Substitutions in an antibody Fv against a putative transcriptional regulator

The target was a putative transcriptional regulator from the Terrabacteria group: MNSKLYNKIGLKIKIERVKRNISQEKLAELADLSRPTIGAIERGQKSPTFNTLEAIADAFGMTVQELCNFDNI

The starting antibody Fv, numbered sequentially along each chain, was: VH: QVQLVQSGAEVKKPGASVKVSCKASGYTFTDYYINWMRQAPGQGLEWMGWINPNSGETTYADKFQGRVTFTLDTSISTAYMELSRLRSDDTAVYYCARALEIVPGIFLAFDIWGQGTLVTVSS VL: DVVMTQSPLSLPVTLGQPASISCRSSQSLLTRYDFTQLHWYLQKPGQSPQLLIYLVEYQYSGVPDRFSGSGSGTDFTLKISRVEAEDVGVYYCMQNVQEPPTFGQGTKLEIK

Here is the predicted structure of the unmutated complex.
Amino acid sequence: MNSKLYNKIGLKIKIERVKRNISQEKLAELADLSRPTIGAIERGQKSPTFNTLEAIADAFGMTVQELCNFDNI
Amino acid sequence: QVQLVQSGAEVKKPGASVKVSCKASGYTFTDYYINWMRQAPGQGLEWMGWINPNSGETTYADKFQGRVTFTLDTSISTAYMELSRLRSDDTAVYYCARALEIVPGIFLAFDIWGQGTLVTVSS
Amino acid sequence: DVVMTQSPLSLPVTLGQPASISCRSSQSLLTRYDFTQLHWYLQKPGQSPQLLIYLVEYQYSGVPDRFSGSGSGTDFTLKISRVEAEDVGVYYCMQNVQEPPTFGQGTKLEIK
């Protein structure tokens, strides 16, 4: 997988989480994931599966399309 | 297409004022702060301050405090920078650029810049 | 004010060879949300600055893969894996962790 792509996905997830003032642990809880998984995804060290991406988008109240929109970052 | 388009070059005498416009298109104008920079010939970049188009709040770099004013016309998505009491060392290219505030006090980089406006101050 | 110090200030490079530009800040650029606010710009001759790399390592849209950024704390590096003719210009690092945002002095890259 292209690390450049999931670096951007990880950055977007981090930005949206920080905007909502929630911790990695809280996001992990909302998305039914582990906190280490959220951390690795945000740092671009792990590529989210489509199901993982959908769960994170749902936790933010976003569509996957919106979450994957990097036009502003 | 996201862009910032600035007004044309100006030639001024010492003691005059100049007003440079910066028109935004292709994005929601009020979502991004407008920053102003300048670059003297052959020199580096110097920040002058910002304006928040959503609130009208401004900050001016100390060097320009009292000489520079930022204003807006949100109906035409345009920011303005006015520099008064011009001196020959104000000769520079003036740039506007946008920055997203992602949380209070944290901005992303200046991702879109205007093309620049040359202001020449000579007697 | 945060002082940004670039080296070298002049960088002649042979086409196709790598190039590396150093930027050092007088204080840490890390925010409490773990963002490191160090950015790289290229100003090509006669043009406005264009964003290359933001937040140390992220390539801006449309930037070729040969550009990469790295670093932490106060020490940062921009690398070009293979210099091309269109890479000519002045490279600036910039911090916006605190006001005023400040730029390095610039590194002029030229083809020798």

All structures and outcomes described here were computed, and none was measured in an experiment.

The first mutant carried light E57->S, at a CDR-L2 position with no lasting target contact. Predicted affinity fell sharply, and the starting design was kept. The mutant could not be placed on the target with confidence, and the glutamate's contacts offered no explanation.

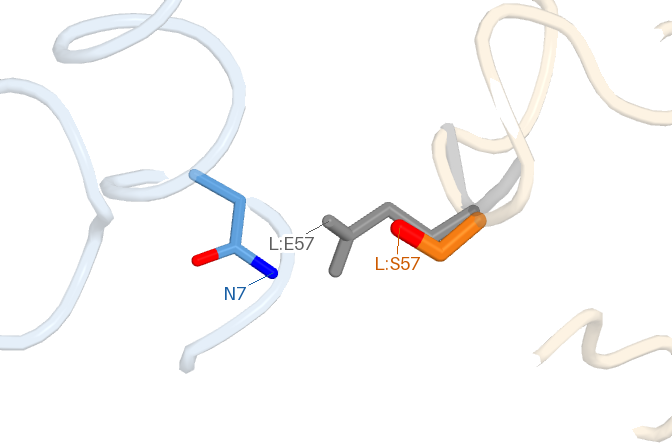
Light E57->S is laid onto the earlier design's pose near target N7, with the old side chain gray, the new one orange and the target blue. Each close-up shows one of several predicted models, with close polar atoms joined by dashes; a bond that most other predictions lack is treated as absent in the text.

Heavy D31->S + E101->R replaced acidic residues in CDR-H1 and CDR-H3, neither in steady contact with the target. The pair was predicted to strengthen binding and was carried forward in the best design so far. Neither new residue engaged the target, but light D34 gained a salt bridge to target K14. The benefit may have come indirectly, through loop shape or overall charge, and could not be assigned to either substitution.

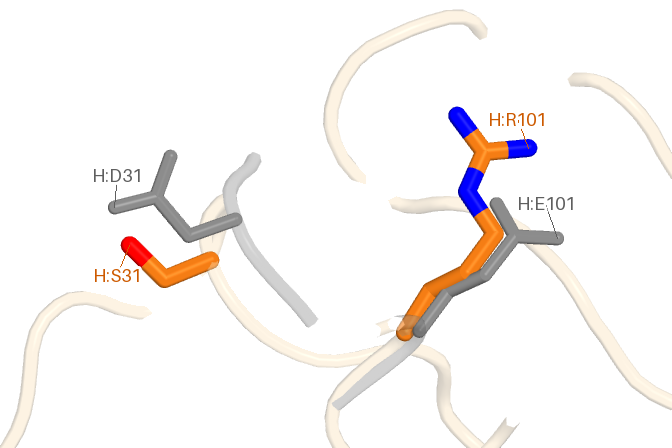
Heavy D31->S + E101->R is shown, with no target residue near enough to draw.

In light Y33->D + E57->Y, the CDR-L1 tyrosine being replaced had rested against target V18, while the glutamate had no regular partner. The combination was computed to be strongly unfavorable and was dropped. Light D33 only grazed target K14, as light Y57 did target N7. Light Y58 gained a hydrogen bond to the backbone of target E42, and light Y54 lost its bond to the backbone of target I73. Aspartate probably made a poor cover for a nonpolar valine, although its effect was not isolated.

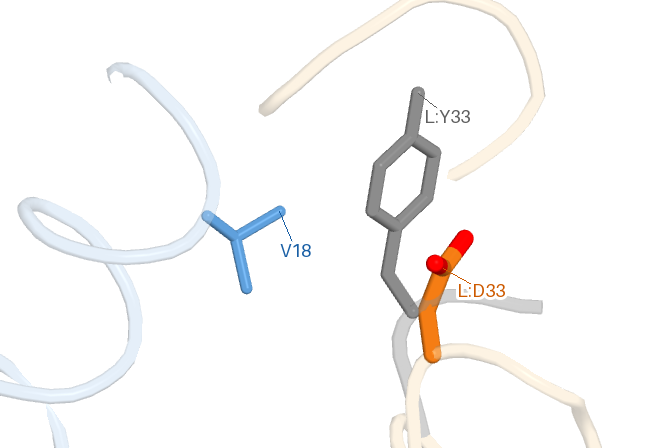
Light Y33->D is shown with target V18.

Light R32->E reversed the charge of a CDR-L1 residue that had no persistent contact with the target. Predicted affinity was essentially unchanged, and the arginine stayed. The glutamate also found no partner, suggesting that charge mattered little here.

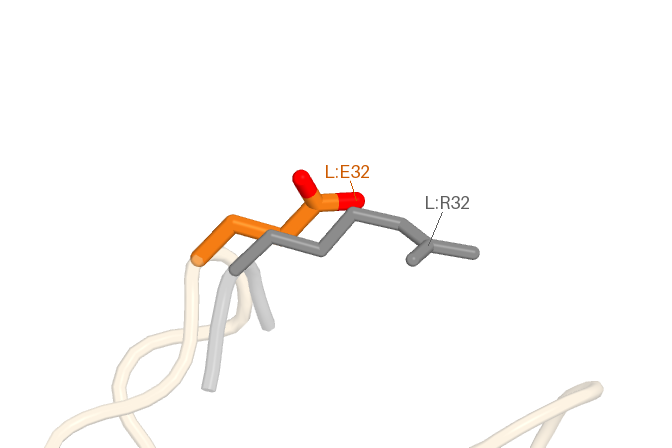
Light R32->E is shown, with no target residue within drawing range.

Heavy I102->D + V103->W altered CDR-H3, where the isoleucine had lain against target I15 and K19 and the valine against target V18. Predicted affinity fell below that of the best design so far, and neither substitution was kept. The pose shifted, with heavy W103 meeting target V18 and K19 and heavy D102 making no steady contact. Heavy I106 reached target I15, while light L55 left target L11. The loss of a nonpolar side chain, the bulk of tryptophan, or both may have unsettled the fit.

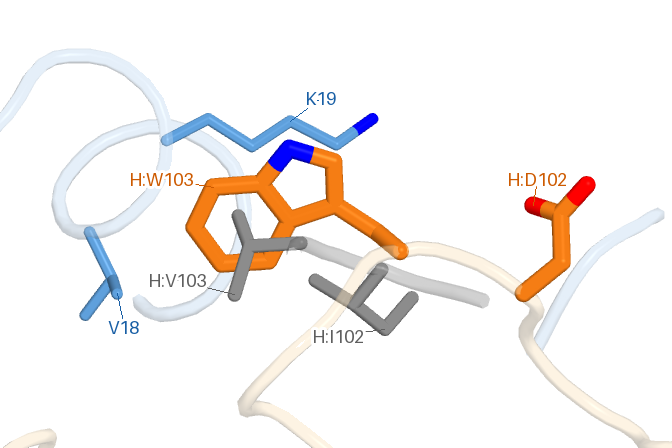
Heavy I102->D + V103->W is shown with target V18 and K19, the old binder laid onto the new pose.

Light Y33->V put a small branched side chain in place of the ring that covered target V18. This was predicted to weaken binding greatly, so tyrosine was retained. The valine sat instead against target N21 and I22, with a backbone hydrogen bond to target R17. Nonpolar character alone was apparently insufficient, perhaps because valine lacked the reach of tyrosine.

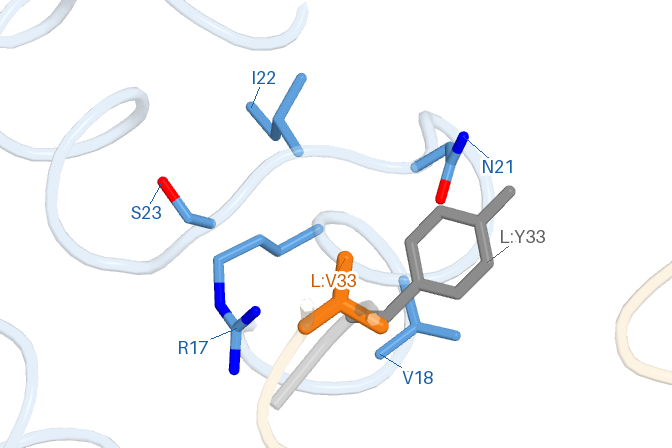
Light Y33->V is shown with target R17, V18, N21, I22 and S23, the old binder laid onto the new pose.

The next mutant combined heavy Y32->S + light F35->E. The CDR-H1 tyrosine had hydrogen-bonded to target N72, and the CDR-L1 phenylalanine had nestled among target K14, I15 and V18. Predicted affinity fell steeply, and the mutant was set aside. No reliable pose emerged from which to read new contacts. Burying a carboxylate against a largely nonpolar patch would be costly, but removal of the heavy-chain tyrosine could also have contributed.

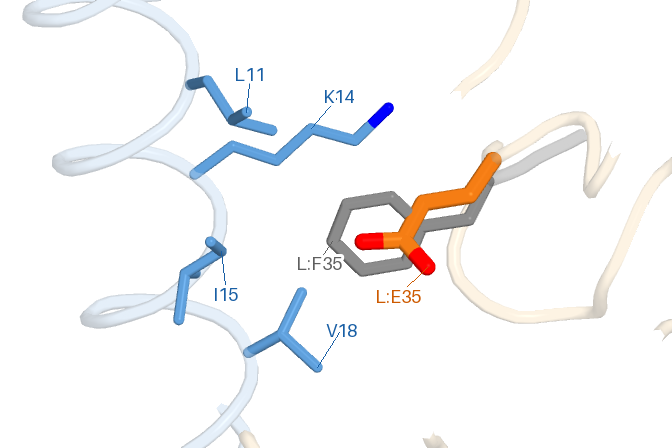
Light F35->E is shown with target L11, K14, I15 and V18.

Heavy V103->I + light L55->I exchanged aliphatic residues that had touched target V18 and L11, respectively. The result was computed to be highly unfavorable, leaving the best design so far in place. Heavy I103 merely brushed target K19, light I55 scarcely reached target L11, and light Y54 lost its hydrogen bond to target K8. Since both positions remained hydrophobic, size or branching probably mattered at one or both.

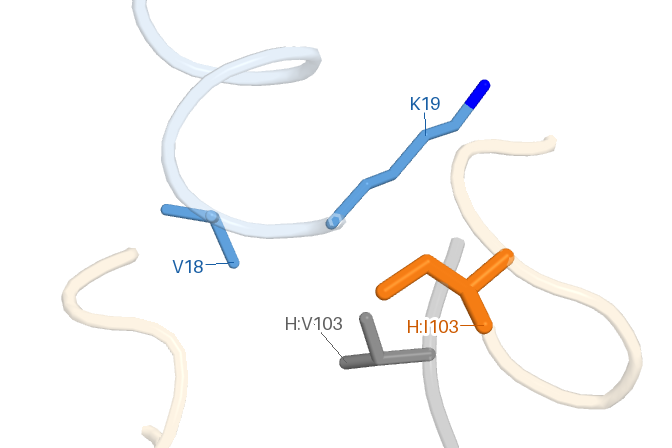
Heavy V103->I is shown with target V18 and K19.

Light F35->L, made alone, replaced the ring lying against target K14, I15 and V18. It was predicted to weaken binding and was not adopted. Leucine held on to target K14 and I15 but no longer met V18. The broader phenyl ring seemed better able to span these neighboring turns of the target helix.

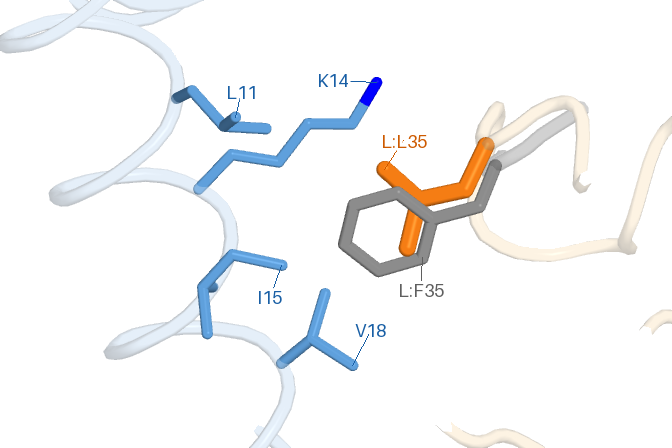
Light F35->L is shown with target L11, K14, I15 and V18.

Light Y54->E changed a framework tyrosine that had leaned on target L11 and hydrogen-bonded to target K8 and the backbone of target I73. Predicted affinity fell, and the tyrosine remained. Glutamate made only glancing contact with target L11 and formed no salt bridge to target K8. The position appeared to need a ring for nonpolar contact and a hydroxyl for hydrogen bonding more than it needed a complementary charge.

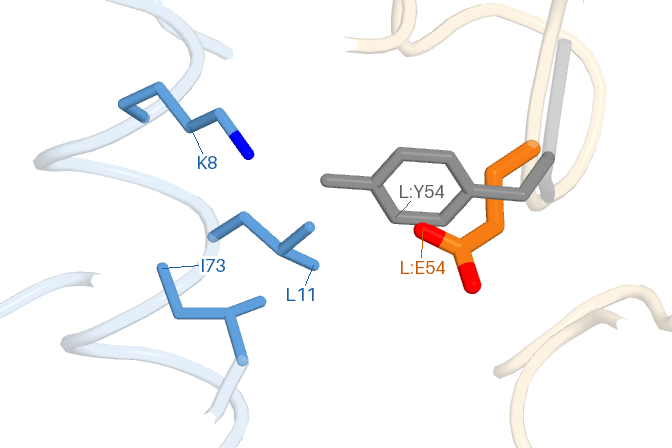
Light Y54->E is shown with target K8, L11 and I73.

Heavy L100->Y replaced a CDR-H3 leucine that sat against target N72. Predicted affinity rose substantially, and this mutant became the best design so far. Tyrosine preserved the contact with target N72 and added a hydrogen bond to target K19. Its ring probably took over the packing role of leucine while carrying a polar group within reach of the lysine.

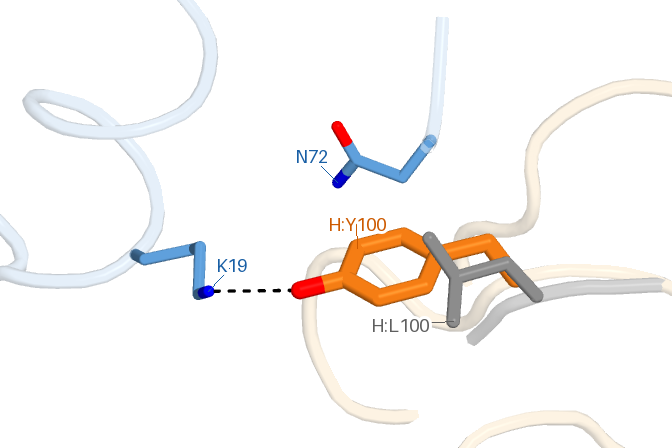
Heavy L100->Y is shown with target K19 and N72.

Light E57->S was then made in the design carrying heavy S31, Y100 and R101, where the glutamate still lacked a steady target contact. It was computed to be roughly neutral and was not carried forward. Serine likewise had no lasting partner. The contacts did not explain the contrast with its earlier large penalty, though the heavy-chain changes may have made the pose more tolerant.

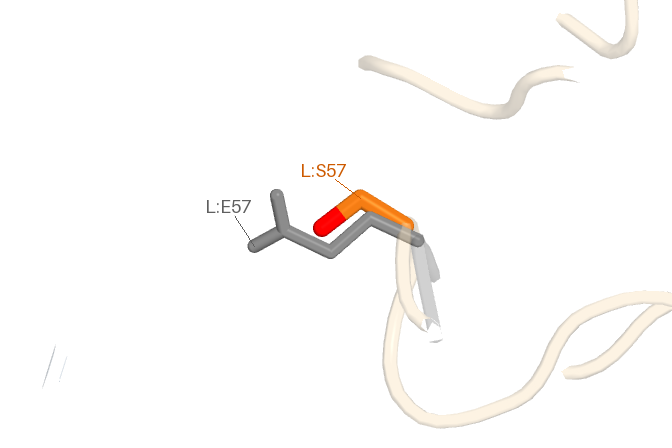
Light E57->S is shown, with no target residue close enough to appear.

Heavy R98->H changed an arginine at the base of CDR-H3 that made only faint contact with target D71. The substitution was computed to be unfavorable, and arginine was kept. Histidine had no steady contact with the target. Being shorter and mostly uncharged, it may have given up a weak attraction to the aspartate or altered the support of the loop.

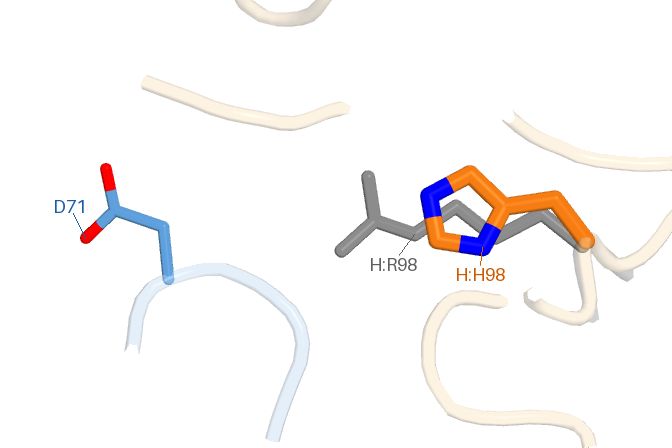
Heavy R98->H is shown with target D71.

Light Y33->F + L55->Y removed the hydroxyl from the ring over target V18 and enlarged the residue beside target L11. Together they were predicted to weaken binding severely, and both were discarded. Each new residue kept the old partner, and light F33 made a backbone hydrogen bond to target K14. Heavy Y32 also regained a hydrogen bond to target N72. However, heavy Y100 parted from target N72, heavy L108 left target I15, and the salt bridge from light D34 to target K14 was lost. Extra bulk at light position 55 might have displaced the other loops, but a role for the missing hydroxyl could not be excluded.

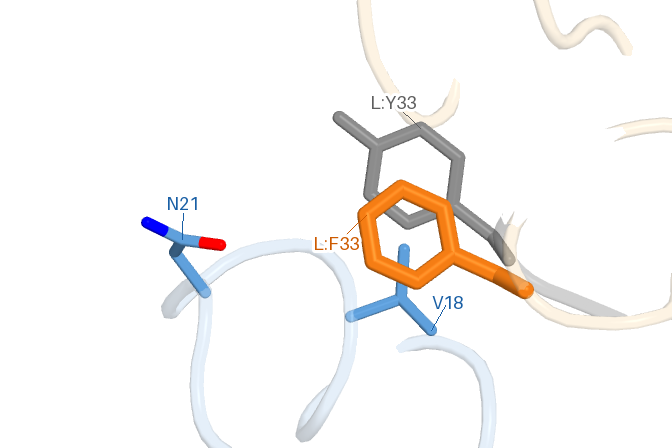
Light Y33->F is shown with target V18 and N21.

Heavy Y100->N + light Y54->V shortened a side chain in each chain. The heavy tyrosine had hydrogen-bonded to target K19 and touched N72, while the light one had contacted target L11 and I73 and bonded to the latter's backbone. Predicted affinity fell far below that of the best design so far, which was retained. Both new residues settled against target I73, with heavy N100 hydrogen-bonding to its backbone, and heavy I102 lost contact with target I15. The smaller residues probably could not bridge the target's helix and terminal loop, though their separate costs were unknown.

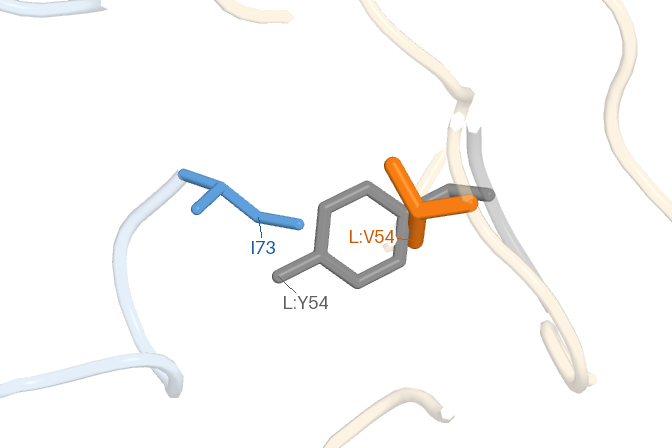
Light Y54->V is shown with target I73, the old binder laid onto the new pose.

The best design overall carried heavy D31->S + L100->Y + E101->R with an unchanged light chain. Its interface was modelled with confidence, and its predicted affinity was far above that of the start. Its sequence was: VH: QVQLVQSGAEVKKPGASVKVSCKASGYTFTSYYINWMRQAPGQGLEWMGWINPNSGETTYADKFQGRVTFTLDTSISTAYMELSRLRSDDTAVYYCARAYRIVPGIFLAFDIWGQGTLVTVSS VL: DVVMTQSPLSLPVTLGQPASISCRSSQSLLTRYDFTQLHWYLQKPGQSPQLLIYLVEYQYSGVPDRFSGSGSGTDFTLKISRVEAEDVGVYYCMQNVQEPPTFGQGTKLEIK

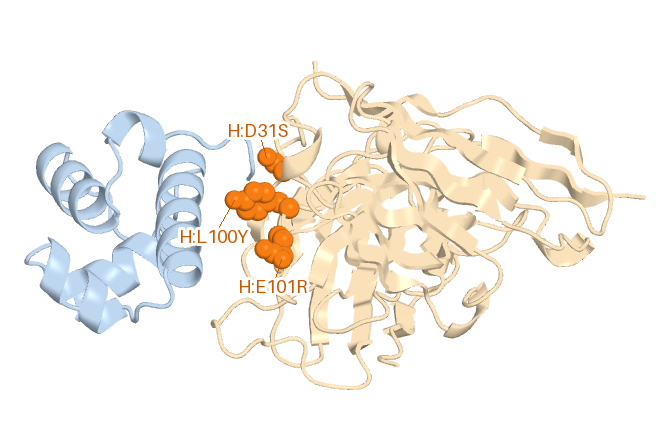
The whole final complex is shown with the target pale blue, the binder pale orange and the side chains that differ from the start as orange spheres.

The predictions favored a binder that covered the nonpolar helical face of target L11, I15 and V18 with closely fitted side chains. Light Y54, L55 and Y58 met target L11, while light Y33 and F35 and heavy I102, V103 and L108 shared the surface of target I15 and V18. Single substitutions supported tyrosine at light positions 33 and 54 and phenylalanine at light position 35. The case for keeping heavy I102, heavy V103 and light L55 rested on paired changes.

Around that face, the predictions favored polar partners for the target's lysines and terminal loop. Heavy Y100 was the clearest gain, linking target K19 and N72, and light Y54 bonded to the backbone of target I73. Light D34 paired with target K14, and light Q59 and D65 with target K4, although these binder positions were never varied. Arginine was preferred to histidine at heavy position 98, and heavy S31 and R101 were favored as a pair. The changes to avoid, by these predictions, were acidic residues in place of the nonpolar contacts, smaller side chains in place of the contacting rings, and combined changes of bulk or branching over the helix, even when they looked conservative.